# Reshaping a nanobody against UspA, replacement by replacement

The target is universal stress protein UspA from Hyphomicrobiales.

Target sequence: MFRKILVPVDPGETDFAVHAIETAVGLARQSGGEVRLLAVTPVVGGYVTEFLPPDFEDQLESQTRDKLGALIQASGQPASHASVTTRIGSVYHEVVDEAAEWKADLIVVSSHRPSMATYLIGSNAAKIVRHAPCSVMVVRD

Starting nanobody, numbered sequentially along the chain: DVQLVESGGGLVQPGGSLRLSCAASESIAGIFELAWYRQGPGEQRELVAVIFLPGLAFYADSVKGRFTISRDNAKNMVYLLMSNLRPEDTAVYYCNRGPDYPWGQGTQVTVSS

Predicted complex (target, then binder):
Amino acid sequence: MFRKILVPVDPGETDFAVHAIETAVGLARQSGGEVRLLAVTPVVGGYVTEFLPPDFEDQLESQTRDKLGALIQASGQPASHASVTTRIGSVYHEVVDEAAEWKADLIVVSSHRPSMATYLIGSNAAKIVRHAPCSVMVVRD
Amino acid sequence: DVQLVESGGGLVQPGGSLRLSCAASESIAGIFELAWYRQGPGEQRELVAVIFLPGLAFYADSVKGRFTISRDNAKNMVYLLMSNLRPEDTAVYYCNRGPDYPWGQGTQVTVSS
Repeated sequence: MFRKILVPVDPGETDFAVHAIETAVGLARQSGGEVRLLAVTPVVGGYVTEFLPPDFEDQLESQTRDKLGALIQASGQPASHASVTTRIGSVYHEVVDEAAEWKADLIVVSSHRPSMATYLIGSNAAKIVRHAPCSVMVVRD
Repeated sequence: DVQLVESGGGLVQPGGSLRLSCAASESIAGIFELAWYRQGPGEQRELVAVIFLPGLAFYADSVKGRFTISRDNAKNMVYLLMSNLRPEDTAVYYCNRGPDYPWGQGTQVTVSS
């Protein structure tokens, strides 16, 4: 059914990603499909730019890719049908753009729980649902 | 409106160690960058260390090899482990997510000569 499944992952909250990744892998098994993990990092504030070394963005990308690689490897998805990628920008914009460019047919997002309510979708997940070029599945913990 | 409250400062001898803590009122798990600043008497506030969500950290040249920033997203805490302290490290230390956010009261570190 789904052949190209994109899973946005917050590298600072990887525990919330586990259920979404497991769901995507389970669906991909049915089709022999691919799973791609995406991390989006925000643009770093100007006040720190002169503080940072010139290769800062390469270091951030490398460490982020390593975290995503470990997550997809632990999921049991075959390496030939797994990929990881990173983008810089606003979360929902970059997720939607990656889905369009990679031609994803499903985005699997986890709902980040607000501290007060279990029924609310986080603002990025809601924007992804509204703007995605494909089906979106929201996984609750 | 995440509030950050600094603690752990004190009087210490040169060569000593302190661990500063920064307690957040809400989750810091979605905060991409967190930093420690310091302000000495009559000086401008300066960035000391910054940590990003994947755990990548950077330091001012004056503190490299002596200070370690860390974050514990599960406990909503940011730490600054300071070792081999020098008199020039004497300052009020602040934790913040950037200069456009409100500053806490800070925590005083005094390294006696």

All structures and binding outcomes here are computational estimates, and none has been measured.

## Glu33Leu

The binder's Glu33, in CDR1, rests against target Tyr47 and hydrogen bonds to it. Replacing it with leucine is predicted to be advantageous, and this variant becomes the incumbent, the design on which further replacements are made.

Leu33 meets target Val48 instead, while binder Phe52 gains contact with target Leu60. This nonpolar patch probably suits a hydrocarbon better than a carboxylate, even at the cost of a hydrogen bond.

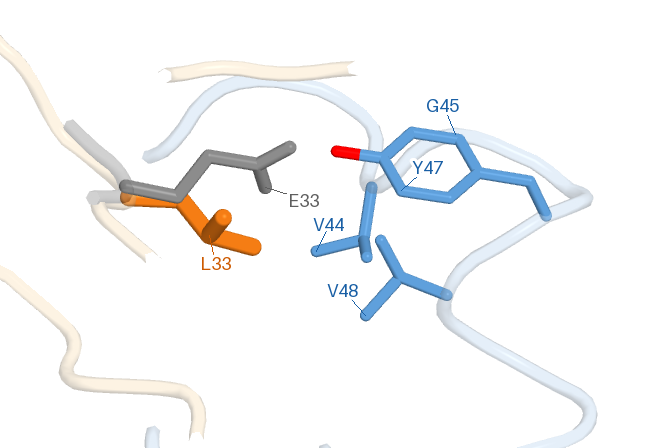
Glu33Leu near target Tyr47 and Val48, with the old side chain gray, the new one orange and target residues blue. These views use one predicted model apiece and draw its polar contacts as dashes; the text counts only contacts that most of the models share.

## Leu56Lys

In CDR2, binder Leu56 lies against target Gln59 and Leu60. The lysine variant is inferior by the score, so leucine stays.

Lys56 hydrogen bonds to Gln59 but loses Leu60, and the nanobody shifts on the target. The polar bond apparently cannot make up for nonpolar contact with this helix.

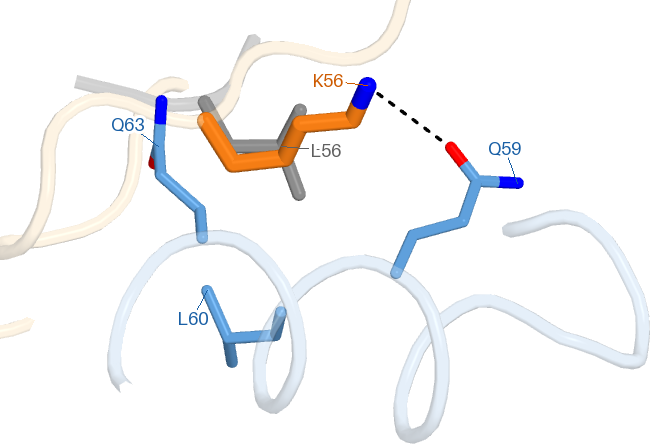
Leu56Lys beside target Gln59, Leu60 and Gln63.

## Ala29Ser

Ala29 in the binder's CDR1 touches target Glu13. Serine leaves the score essentially unchanged and is not adopted.

Ser29 keeps the same neighbor, while a backbone hydrogen bond between binder Pro54 and target Lys67 disappears. The added hydroxyl seems to offer little.

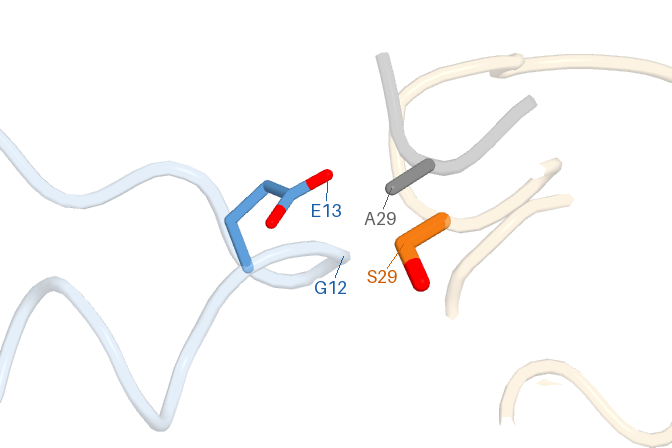
Ala29Ser beside target Gly12 and Glu13.

## Ser27Leu

Binder Ser27, also in CDR1, has no consistent partner on the target. Leucine is predicted to be tolerated, without enough difference to displace the incumbent.

Leu27 reaches target Pro114, and binder Asn73 hydrogen bonds to the backbone of target Gly12. These additions may be too peripheral to matter.

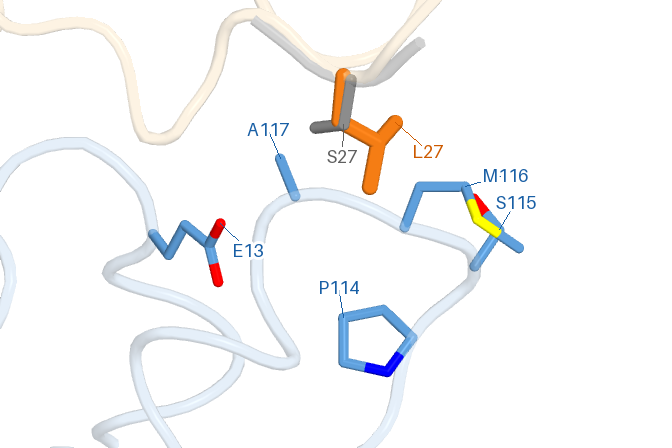
Ser27Leu with target Glu13 and Pro114 through Ala117.

## Pro54Ile

The binder's CDR2 residue Pro54 contacts target Leu60 and Gln63 and has a backbone hydrogen bond to Lys67. With isoleucine here, the variant is superior by the score and takes over as the incumbent.

Ile54 keeps that bond and fits against target Pro11, Gln63, Thr64 and Lys67, while binder Phe52 picks up target Phe56. The branched side chain plausibly fills the space between the target's loop and helix more fully.

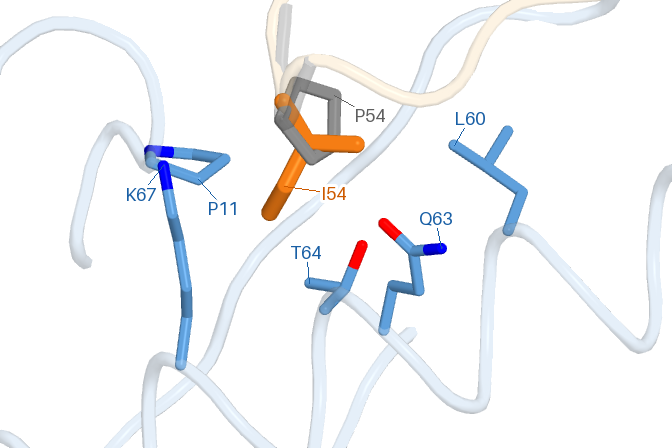
Pro54Ile among target Pro11, Leu60, Gln63, Thr64 and Lys67.

## Leu53Arg

Next door, binder Leu53 sits against target Gly12. The arginine variant scores about level with the incumbent and is set aside.

Arg53 retains Gly12 and forms a salt bridge with target Asp10. Other contacts rearrange, with binder Ala29 leaving target Glu13, for example. Such losses, or the cost of stripping water from the charges, may cancel the bridge's benefit.

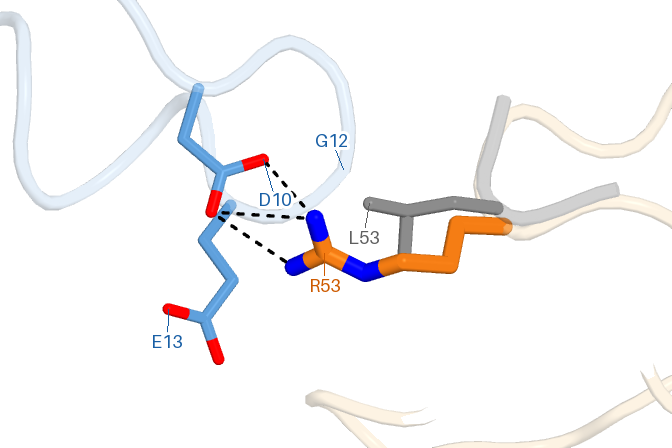
Leu53Arg near target Asp10, Gly12 and Glu13.

## Phe52Met and Leu53Ile

Binder Phe52, in CDR2, nestles among target Val44, Leu52, Phe56 and Leu60, while binder Leu53 touches target Gly12. Changing them to methionine and isoleucine is predicted to be tolerated, and the incumbent stands.

Met52 keeps those partners except Val44, and Ile53 still meets Gly12. Long, flexible methionine can probably cover much of the ring's hydrophobic footprint.

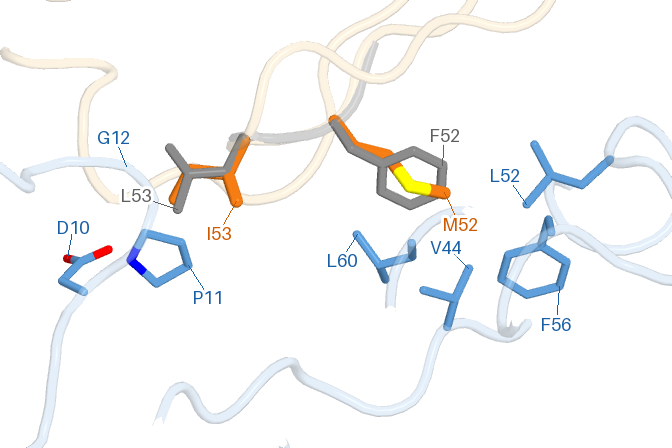
Phe52Met and Leu53Ile with target Gly12, Val44, Leu52, Phe56 and Leu60.

## Leu33Arg

The binder's Leu33 leans on target Val48. Putting arginine here is predicted to be severely damaging, and leucine remains.

Arg33 still reaches Val48, but the backbone hydrogen bond from binder Arg97 to target Tyr47 is lost. As with the original glutamate, a charge seems poorly suited to this nonpolar surface.

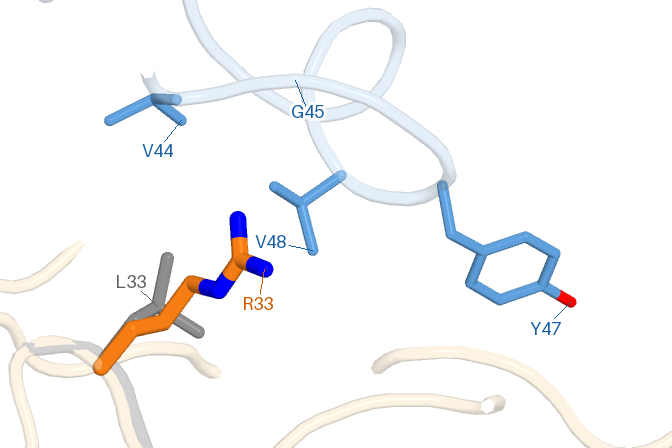
Leu33Arg near target Val44, Tyr47 and Val48.

## Ala29Asn and Leu56Asn

Asparagine replaces both binder Ala29, which touches target Glu13, and binder Leu56, which spans target Gln59, Leu60 and Gln63. The result is far inferior by the score and is discarded.

Asn29 stays beside Glu13, whereas Asn56 trades its packing for a hydrogen bond to Gln63. Binder Phe58 also loses target Gln59. Given the lysine result, position 56 is the likelier cause, though this pair cannot establish that.

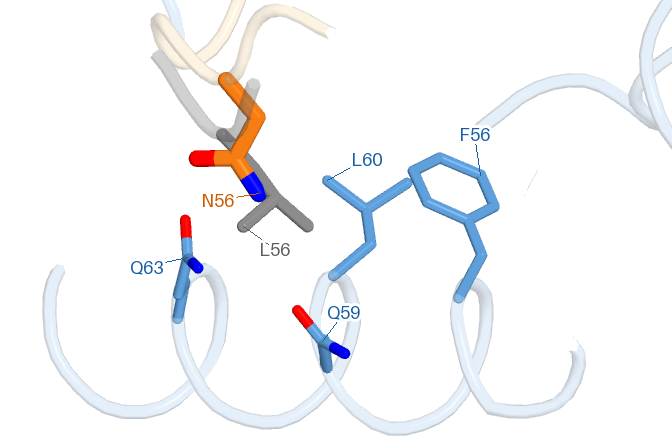
Leu56Asn beside target Phe56, Gln59, Leu60 and Gln63.

## Leu53Ile and Ile54Pro

Binder Leu53 contacts target Gly12, and binder Ile54 reaches target Pro11, Gln63, Thor64 and Lys67. Isoleucine at 53 with a return to proline at 54 is predicted to be damaging, so neither is kept.

Ile53 adds Pro11, but Pro54 touches only target Leu60 and Gln63, and binder Phe52 loses target Phe56. Because Ile53 is tolerated in an earlier pairing, the proline is probably responsible.

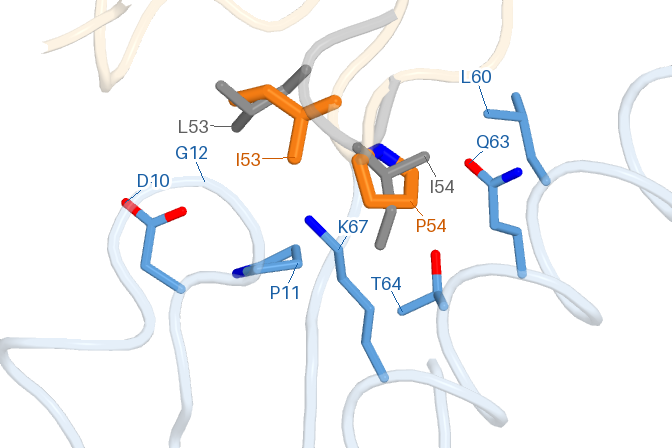
Leu53Ile and Ile54Pro with target Pro11, Gly12, Leu60, Gln63 and Lys67.

## Ala29Ser and Leu33Ala

In the binder's CDR1, Ala29 adjoins target Glu13 and Leu33 covers target Val48. With serine and alanine in their places, the variant is markedly inferior by the score, and the incumbent holds.

Ser29 gains a hydrogen bond to Glu13, but Ala33 makes no lasting contact. Since Ala29Ser alone is neutral in an earlier design, the likely problem is that alanine is too short to reach Val48.

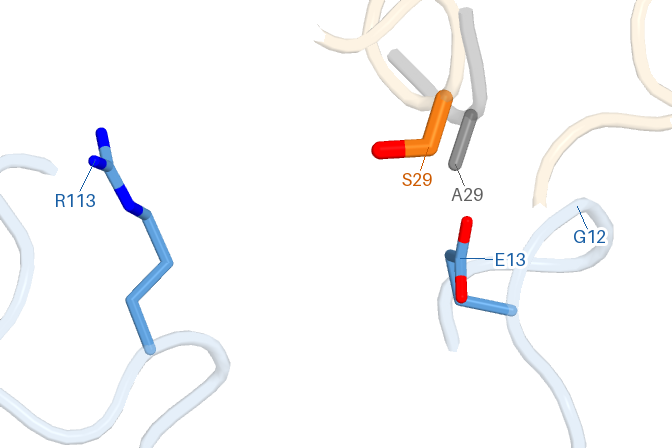
Ala29Ser with target Gly12, Glu13 and Arg113.

## Phe32Trp and Gly98Ile

The binder's Phe32, in CDR1, contacts target Thr41, Pro42 and Leu60, while its Gly98, in CDR3, only grazes target Tyr47. Tryptophan and isoleucine together are predicted to be advantageous, and both enter the incumbent.

Trp32 exchanges Leu60 for target Pro11, and Ile98 settles against target Val48. Binder Leu33 extends to target Val44. Target Tyr47 changes partners, leaving binder Arg97 and Pro99 for a hydrogen bond with framework Tyr37 and contact with framework Leu47. Fuller nonpolar coverage may explain the gain, but neither replacement can claim it alone.

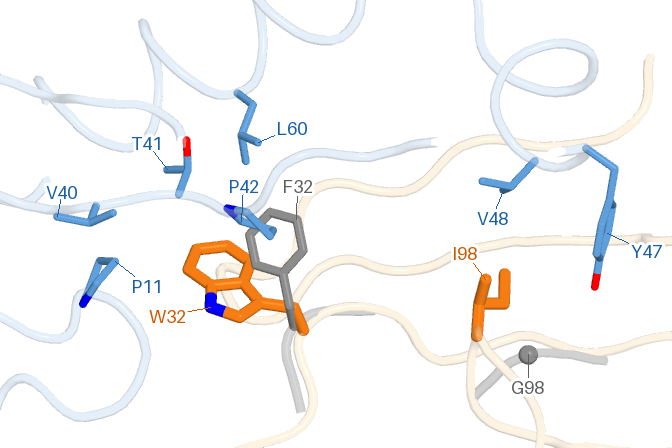
Phe32Trp and Gly98Ile with target Pro11, Thr41, Pro42, Tyr47 and Val48.

## Ile54Trp

Binder Ile54 now lies among target Pro11, Leu60, Gln63 and Lys67. Enlarging it to tryptophan proves inferior by the score, so isoleucine is retained.

Trp54 touches target Thr64 in place of Leu60. Binder Leu56 loses target Gln63, and binder Leu33 loses target Val44. The bulky ring may disturb the surrounding fit.

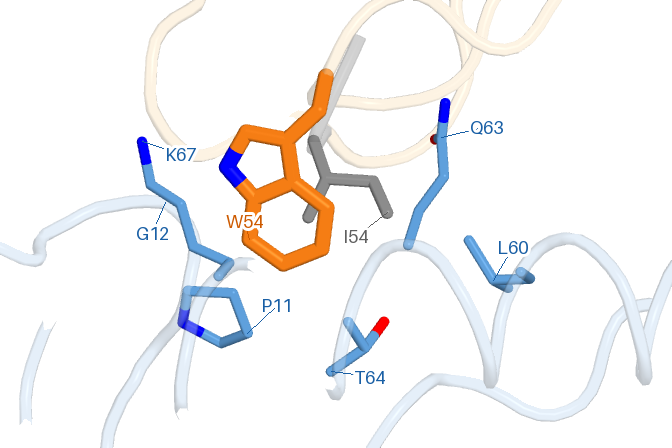
Ile54Trp among target Pro11, Leu60, Gln63, Thr64 and Lys67.

## Glu26Asp and Leu53Arg

Binder Glu26, in CDR1, has no regular target contact, and binder Leu53 still touches target Gly12. Replacing them with aspartate and arginine gives a variant that is superior by the score, and both are carried forward.

Asp26 likewise finds no stable partner, while Arg53 keeps Gly12 and again bridges to target Asp10. The salt bridge is a tempting explanation, yet it brings no gain in the earlier variant. The difference could lie in Asp26 or in the presence of Trp32 and Ile98, and the contacts do not settle it.

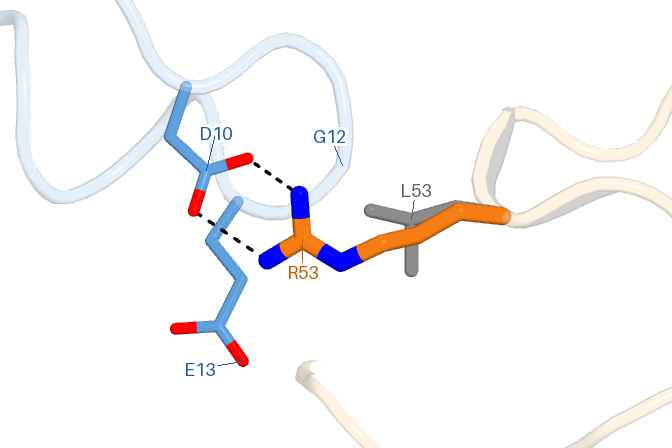
Leu53Arg alongside target Asp10, Gly12 and Glu13.

## Phe58Leu

Phe58 in the binder's CDR2 stretches across target Leu52, Pro53, Phe56 and Gln59. Leucine is predicted to be strongly damaging here and is rejected.

Leu58 holds only Leu52 and Pro53. Losses spread along the binder, as Leu47, Val50 and Phe52 part from target Tyr47, Phe51 and Val44, respectively. The broad aromatic ring appears to help seat this whole face.

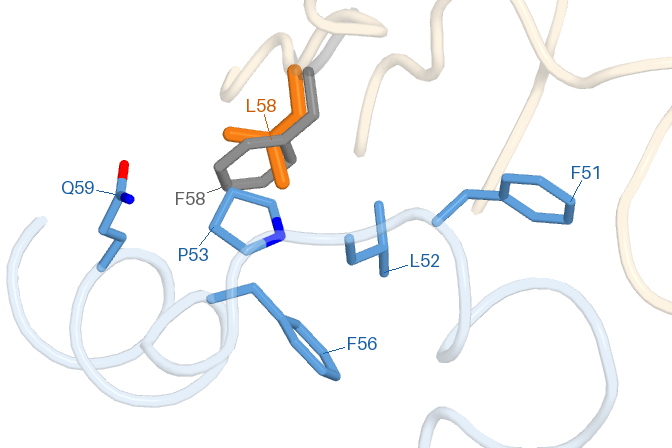
Phe58Leu with target Phe51, Leu52, Pro53, Phe56 and Gln59.

## Phe52Leu and Tyr59Phe

Binder Phe52 contacts target Val44, Leu52, Phe56 and Leu60, while binder Tyr59 just brushes target Phe51. The variant with leucine and phenylalanine at these CDR2 positions is inferior by the score, leaving the incumbent in place.

The new leucine retains only target Leu60, and Phe59 remains marginal. Leucine probably lacks the reach of phenylalanine or methionine, although an effect of Tyr59Phe cannot be excluded.

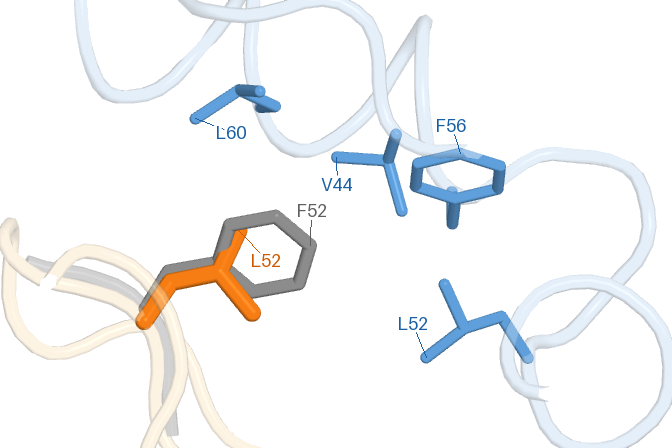
Phe52Leu among target Val44, Leu52, Phe56 and Leu60.

## The resulting design and what UspA favors

The best design overall combines Glu26Asp, Phe32Trp, Glu33Leu, Leu53Arg, Pro54Ile and Gly98Ile. It is far superior to the start by the score, and its interface is predicted with confidence.

Final sequence: DVQLVESGGGLVQPGGSLRLSCAASDSIAGIWLLAWYRQGPGEQRELVAVIFRIGLAFYADSVKGRFTISRDNAKNMVYLLMSNLRPEDTAVYYCNRIPDYPWGQGTQVTVSS

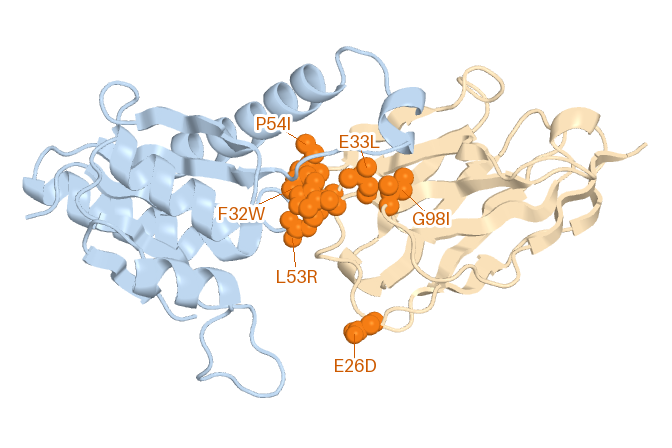
The final complex, with the target pale blue, the binder pale orange and side chains that differ from the start as orange spheres.

The predictions favor a mostly hydrophobic binder face with carefully sized side chains. In CDR2, that means an aromatic ring at 58 and phenylalanine, or perhaps methionine, at 52, both against target Leu52 and Phe56. Isoleucine at 54 and leucine at 56 suit the target helix around Leu60 and Gln63. In CDR1, position 33 needs a nonpolar residue long enough to reach target Val48.

Binder Trp32 and Ile98 are favored as a pair, covering the target near Pro42 and Val48, while the framework meets target Tyr47 and Phe51. Binder Arg53 complements target Asp10, though a gain appears only alongside Asp26 in the later design.

The predictions argue against charge or a tiny side chain at binder position 33, polar residues at 56, proline or tryptophan at 54, and leucine at 58 and probably 52. Above all, they discourage giving up well-fitted nonpolar contact for a new hydrogen bond.